A protein surface that mixes charged, polar and greasy groups sets a binder an awkward chemical problem: it has to cover the greasy parts without stranding a charge or a hydrogen-bonding group. The site here, on a GAF domain-containing protein from Cyanophyceae, is such a mixture, spread over helices, strands and loops. The binder is a helical minibinder of 64 residues. All structures here are predicted, and every verdict on binding is computed from them, not measured.

Target sequence: MSDTGLKQVLSRLSQNLVRDNIVQEVSRSLRNYLGVDRVVLYYFYQQWEGQVTFEALSAPEYSLFGSKGPDDCFNGEYAALYQAGRVSAIEDIETAEIAECHRDFLRKLRVRANLVVPVLPPRGLWGLLVAHHCEQARSWSQEDIEQMQQGARKLAEAESIMTVS

Starting binder: GLDRDDVELIAIRAYQIAMSYDEGITEEDLEKLFDQADYIKEEYGFEDDEEAFVYFLIDFFYNQ

The predicted pose of the binder on its target:
């Protein structure tokens, strides 16, 4: 699916997100707490198709321009896993036990370490809250994961996210 | 080529990038970026290179 209606939805959602104080505060606070280069919101407009719609960055060069998904080397089962609460924590993409095509995808995005949690408002999986460290490996503590999950719960209550239906 | 929605997304991306290093940026600056993106599209084109457009817009915004 690709048409003018989808672009209008993505433009309106992205405008709402940048004006939403909860979105800005959660994303900024998580990036500062974790000390990472990127915190992004990845919105699913279809069960396994989505796009980065908001980002908090340590520097301009880390912006994920045009990033669409999902990674084509994954099957649609990953959406069901995130709907069920999956957390994905990769300390170092270069040593992780992941598919080579997924490693290549993450390399293209300038990702070294990756922490992903789902955003689950009452109507179901809205998308993903994602933290990237870009230049070096980073271990993810239980506290890091809990802070990301707490942030995702706050996002699931944000008006800009709850009104997408 | 770039349609109206593409240009709006470009301005939003430029705003988020600017927010990463400029604590003085305001919501009025978002509206200025929308206007400047429209102007740049009409004057320079930036047909299928959205990334180049974003960085040109940021440079244009700060060199006014």
């Amino acid at each position: 699916m690709s048409d003018t209606g989808l672009k209008q939805v993505l433009s309106r959602l992205s405008q709402n997100l940048v004006r939403d104080n909860i979105v800005q505060e959660v994303s900024r606070s998580l990036r500062n707490y974790l000390g990472v280069d990127r915190v992004v919101l990845y919105y699913f407009y279809q069960q396994w198709e989505g796009q980065v719609t908001f980002e908090a960055l340590s520097a301009p060069e880390y912006s994920l321009f045009g990033s669409k998904g999902p990674d084509d080397c994954f099957n649609g089962e990953y959406a069901a896993l995130y709907q069920a609460g999956r957390v994905s924590a990769i300390e170092d993409i270069e040593t992780a036990e992941i598919a080579e095509c997924h490693r290549d995808f993450l390399r293209k995005l300038r990702v070294r370490a990756n922490l992903v949690v789902p955003v689950l408002p009452p109507r179901g999986l809205w998308g993903l809250l994602v933290a990237h460290h870009c230049e070096q490996a980073r271990s993810w503590s239980q506290e890091d994961i809990e802070q990301m999950q707490q942030g995702a719960r706050k996002l699931a209550e944000a008006e800009s996210i709850m009104t997408v239906s | 080529g770039l349609d109206r929605d593409d240009v709006e997304l470009i301005a939003i991306r430029a705003y988020q990038i600017a927010m990463s290093y400029d604590e003085g940026i305001t919501e009025e600056d978002l509206e200025k970026l929308f206007d400047q993106a429209d102007y740049i599209k009409e004057e320079y084109g930036f047909e299928d290179d959205e990334e180049a457009f974003v960085y040109f817009l940021i440079d244009f915004f700060y060199n006014q």

Each round makes one substitution in the binder and compares the result with the current lead, which at first is the starting design.

Round one is L9Y, in the binder's first helix, where the leucine rests against the target's S11. Binding is expected to fall sharply. The tyrosine reaches the target's S14 and Q51, but the binder's R13 and Y55 lose hydrogen bonds to the target backbone. The bulky ring probably shifts the binder out of position.

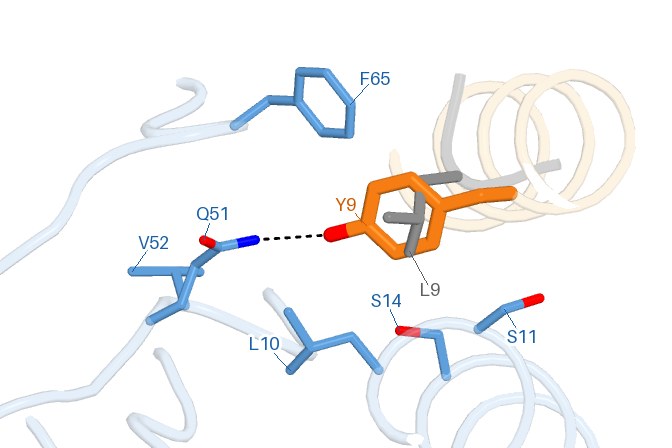
L9Y near the target's S11, S14 and Q51, with the old side chain gray, the new one orange and target residues blue. In every panel, a dashed line is a polar contact in that particular model; the discussion ignores those that don't recur across predictions.

Round two, L9V, shortens that same leucine beside the target's S11. The predicted effect on binding is strongly negative. Valine keeps the contact, yet the binder's R13 again loses its backbone hydrogen bond. Simply touching the serine is evidently not enough, and leucine's shape may matter.

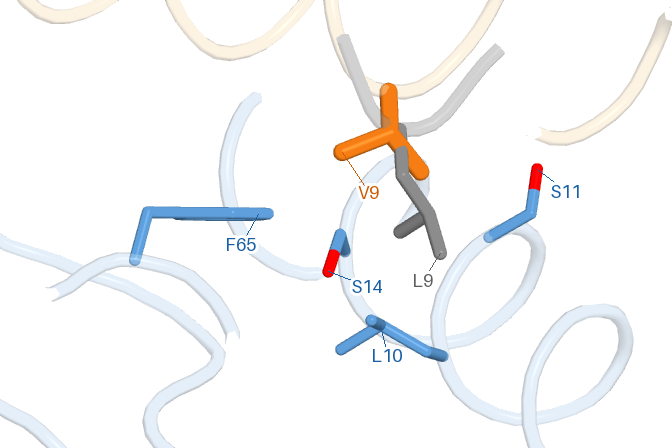
L9V beside the target's L10, S11, S14 and F65.

In round three, I12Q replaces a first-helix isoleucine lying against the target's S14 and Q15. This variant likely ranks below the current lead. Glutamine hydrogen-bonds to the target's S11 and Q15, while the binder's E27 loses its salt bridge. Polar bonds may not repay the cost of taking an amide out of water here.

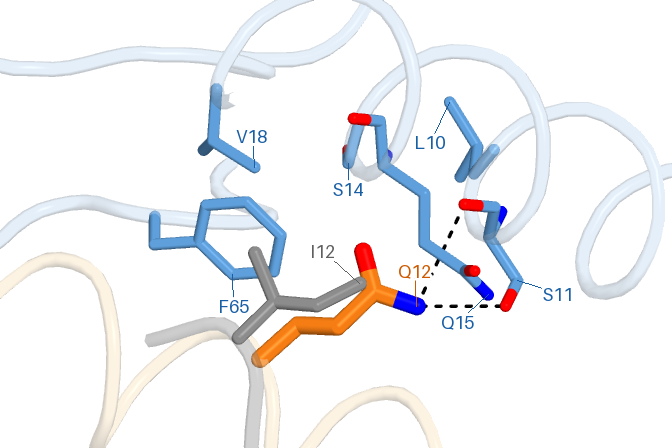
I12Q among the target's S11, S14, Q15 and F65.

Round four tries R13L. This first-helix arginine hydrogen-bonds to both the side chain and backbone of the target's S63 and leans on the neighboring F65. Predicted engagement fades dramatically. The complex cannot be placed reliably, perhaps because leucine has no way to make those bonds.

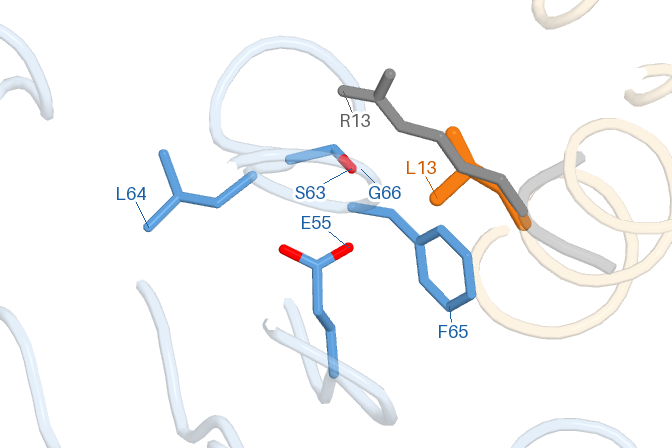
R13L near the target's S63, L64 and F65.

Round five, R13I, puts a branched hydrocarbon in place of the same arginine at the target's S63 and F65. Binding is expected to drop steeply. Again no dependable arrangement emerges, which suggests that a greasy side chain alone cannot hold this loop.

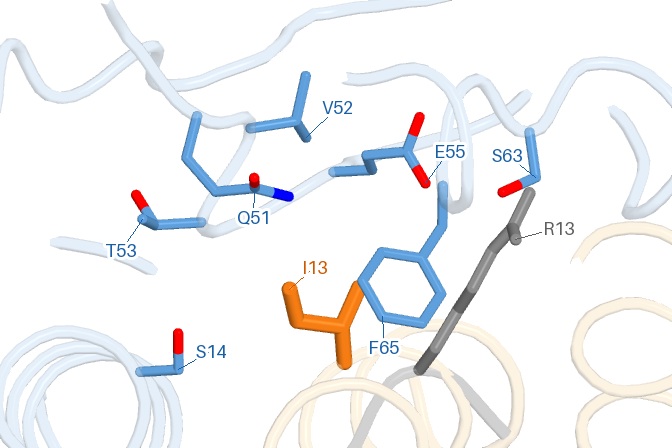
R13I with the target's E55, S63 and F65.

Round six moves to the second helix with F34L, where the ring lies against the target's Q15. The modelled effect on binding is about neutral, and the lead stays. Leucine only grazes that glutamine, while the binder's L9 and I12 pick up contacts. The ring seems dispensable, or those gains offset its loss.

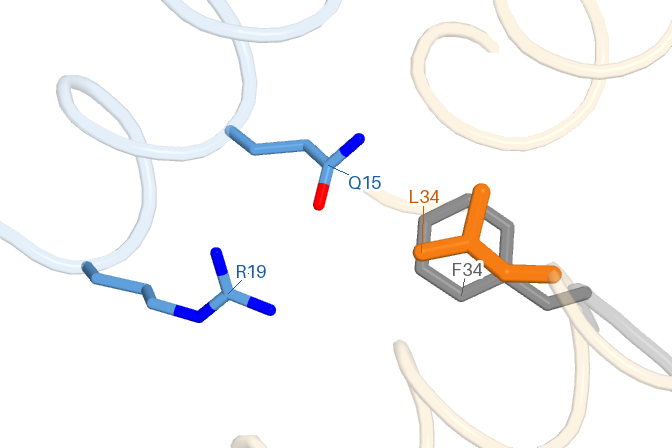
F34L beside the target's Q15 and R19.

Round seven, L9S, returns to the leucine on the target's S11. The binder likely ranks below the current lead. Serine gives up that contact and merely brushes the target's F65. Larger, smaller and polar replacements all trail leucine, pointing to a shape preference, though the contacts do not explain why serine suffers least.

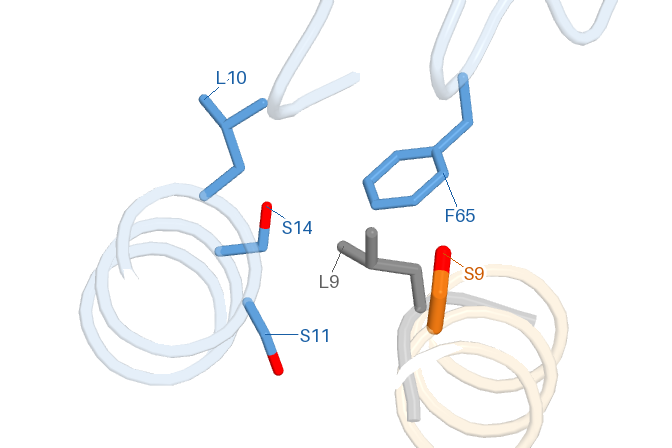
L9S near the target's S11 and F65.

Round eight is E50R, at a third-helix glutamate with no consistent contact with the target. Predicted engagement weakens greatly. No trustworthy complex results, so contacts cannot explain the loss. Reversing the charge might disturb the binder's own fold or its overall electrostatics.

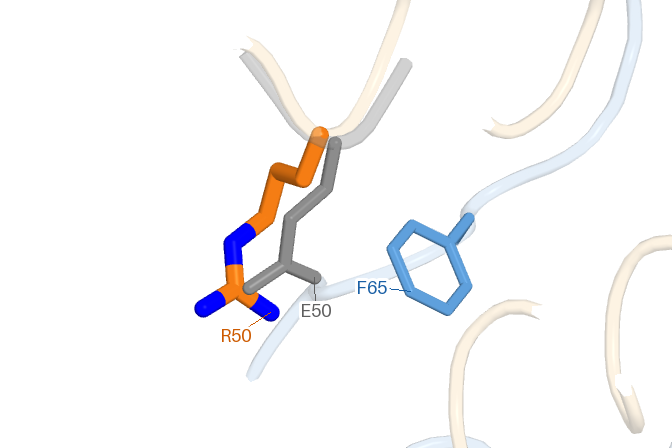
E50R shown with the target's F65.

In round nine, Y55D removes a third-helix tyrosine that hydrogen-bonds to the backbone of the target's P60. Binding is expected to decrease. Aspartate finds no lasting partner, and the binder's R13 loses its backbone bond. The short acid probably cannot replace the tyrosine's reach and hydroxyl.

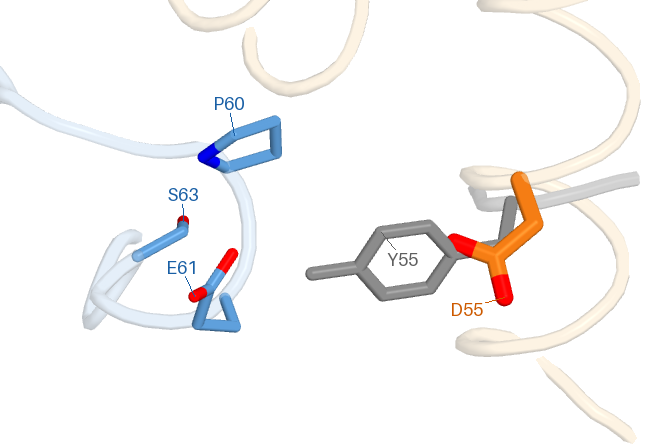
Y55D near the target's P60, E61 and S63.

Round ten, L30W, enlarges a second-helix leucine that only skims the target's V18 and R19. The computed effect on binding is negative. Tryptophan makes just glancing contact with the target's Q15 and R19, and the binder's F34 comes off that glutamine. The extra bulk seems to disturb a neighbor without finding a pocket.

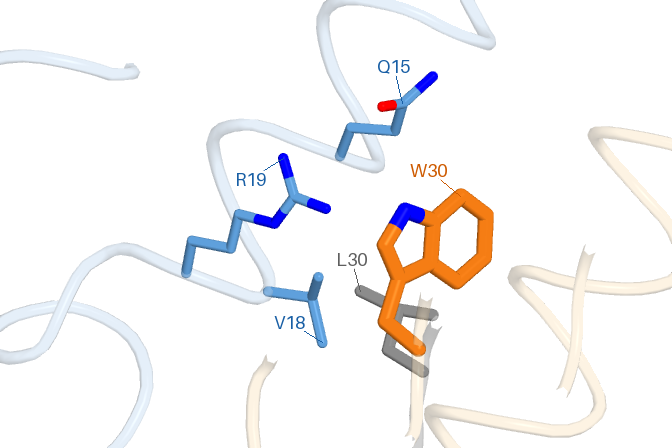
L30W beside the target's Q15, V18 and R19.

Round eleven is E8K, at a first-helix glutamate hydrogen-bonded to the target's S11. The variant likely ranks far below the current lead. Its placement is too uncertain to read, but lysine cannot accept a hydrogen bond, and it may be repelled by the target's K7.

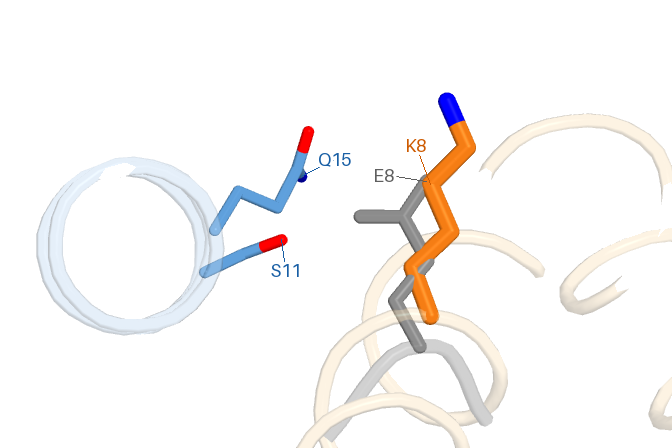
E8K near the target's S11 and Q15.

Round twelve, D6P, changes an aspartate early in the first helix that lies against the target's K7 and forms a salt bridge with it. Predicted engagement falls away steeply. Proline hardly reaches the lysine, and the binder's D3 loses its bridge too. Lost charge and a constrained backbone could both contribute.

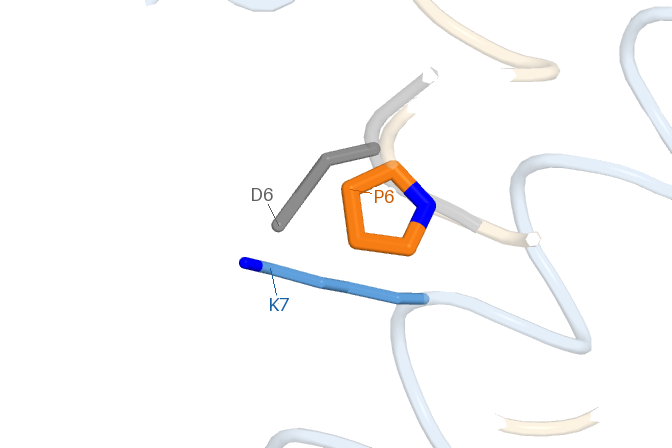
D6P beside the target's K7.

Round thirteen, Y55R, revisits the tyrosine bonded to the backbone of the target's P60. Binding is expected to weaken. Arginine is long and can donate hydrogen bonds, yet it settles on no target residue. With both charges faring poorly, the rigid aromatic ring may be what matters.

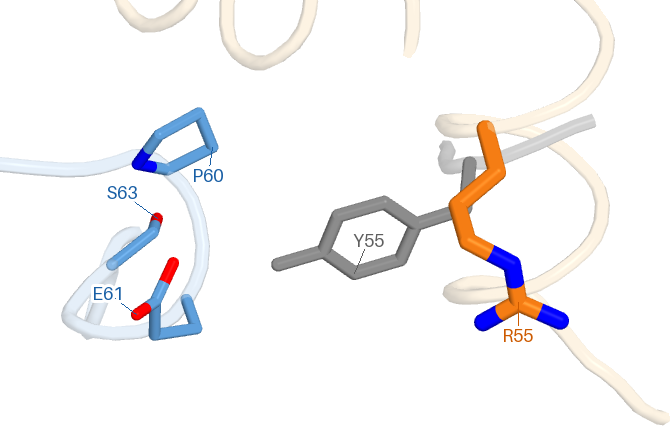
Y55R near the target's P60, E61 and S63.

In round fourteen, D5F replaces an aspartate at the start of the first helix that sits against the target's K7 and Q8. The predicted effect on binding is strongly positive, and this variant becomes the current lead. Phenylalanine keeps those contacts and adds the target's T4. The aspartate made no salt bridge, so a ring covering the hydrocarbon parts of these side chains probably uses the space better.

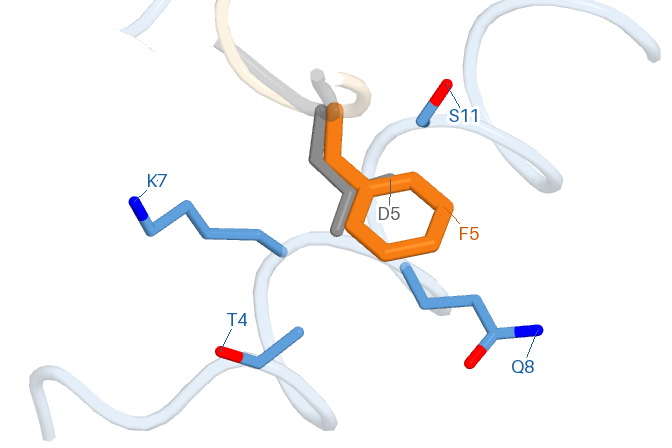
D5F against the target's T4, K7, Q8 and S11.

With D5F carried forward, round fifteen tests R13K at the arginine that holds the target's S63 and F65. The variant likely ranks below the current lead. Lysine still touches the phenylalanine but makes no hydrogen bond to the serine. Together with leucine and isoleucine, this suggests that the position needs arginine's guanidinium group, and that charge is only a partial substitute.

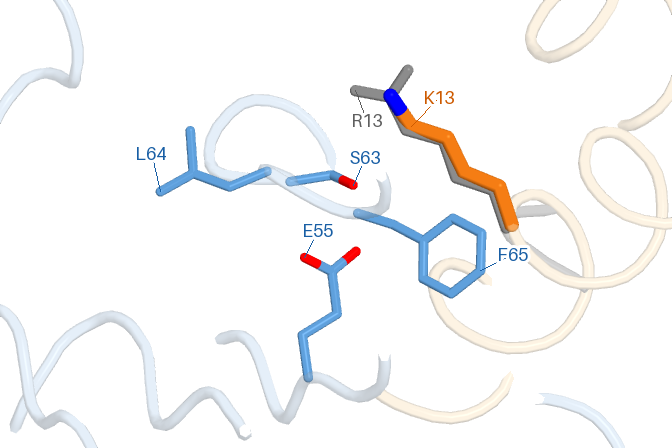
R13K beside the target's E55, S63 and F65.

Round sixteen, E27D, shortens a second-helix glutamate that lies along the target's R19 and forms a salt bridge with it. Predicted engagement declines. Aspartate carries the same charge but scarcely meets the arginine, so the missing methylene probably leaves it out of range.

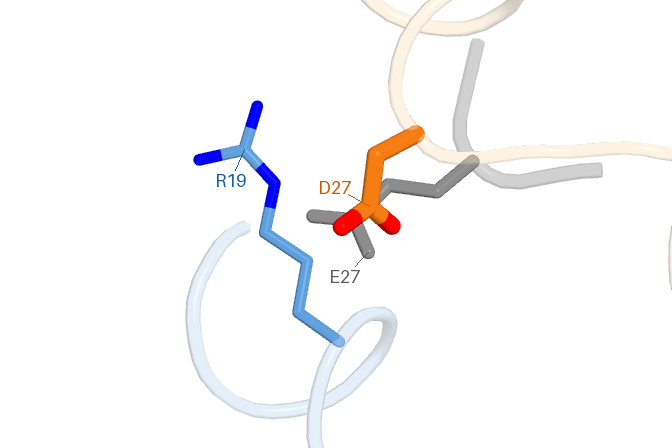
E27D facing the target's R19.

Round seventeen is M19Q, at a first-helix methionine resting against the target's Q24. Binding is expected to increase, and the new lead carries D5F+M19Q. The glutamine hydrogen-bonds to that target residue, although the binder's Q16 slips off the target's F54. An amide likely suits this polar partner better than methionine does.

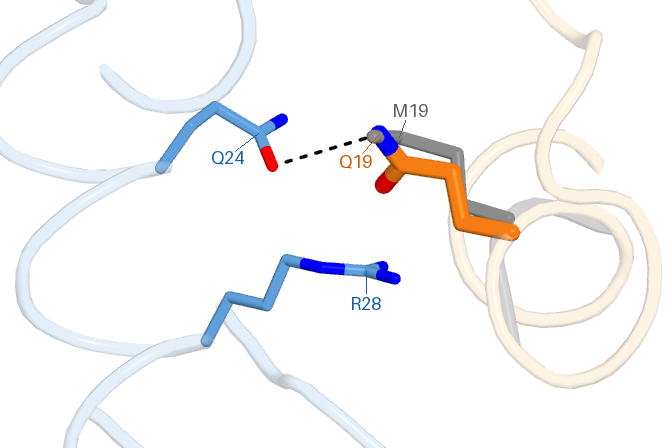
M19Q near the target's Q24 and R28.

Round eighteen, S20D, changes a first-helix serine tucked against the target's L57 and A59. The modelled effect on binding is strongly negative. Aspartate hydrogen-bonds to the backbone of the target's L57, but the binder's F5, Q16 and I17 all shed contacts. A charge in this tight, greasy spot probably forces the helix to shift.

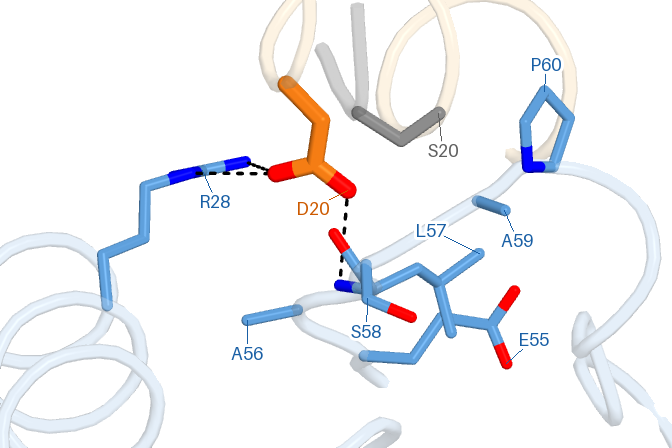
S20D among the target's A56, L57, S58 and A59.

The best design overall is D5F+M19Q, which is predicted to bind far better than the start and has a confidently modelled interface.

Final binder: GLDRFDVELIAIRAYQIAQSYDEGITEEDLEKLFDQADYIKEEYGFEDDEEAFVYFLIDFFYNQ

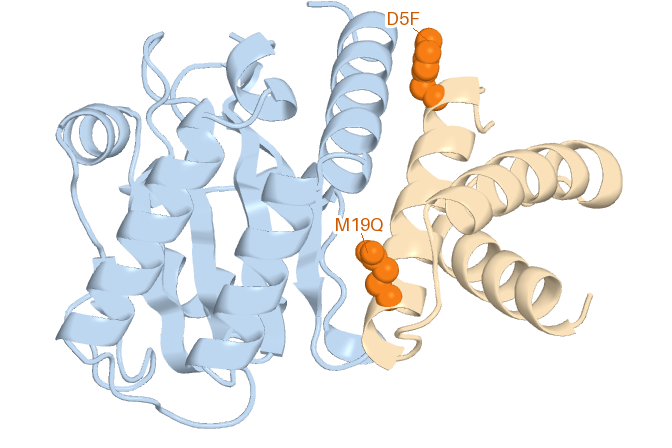
The final complex, with the target pale blue, the binder pale orange and the changed side chains as orange spheres.

For this target, the predictions favor a binder whose first helix carries most of the interface. That helix does best with an aromatic ring at position 5 over the target's T4, K7 and Q8, and with acids at 6 and 8 for the target's K7 and S11. It prefers leucine at 9, isoleucine at 12, arginine at 13 for the target's S63 loop, an amide at 19 for the target's Q24, and a small neutral residue at 20. On the second helix, position 27 needs glutamate's length to reach the target's R19, while 34 tolerates leucine. On the third, E50 and Y55 are best kept, although neither has a steady target contact in the final model.

The predictions argue against extra bulk at binder positions 9 and 30, proline at 6, charge reversal at 8 or 50, and an acid at 20. They also favor judging a new hydrogen bond by its surroundings, since the gains at 9, 12 and 20 come with losses elsewhere and weaker predicted binding.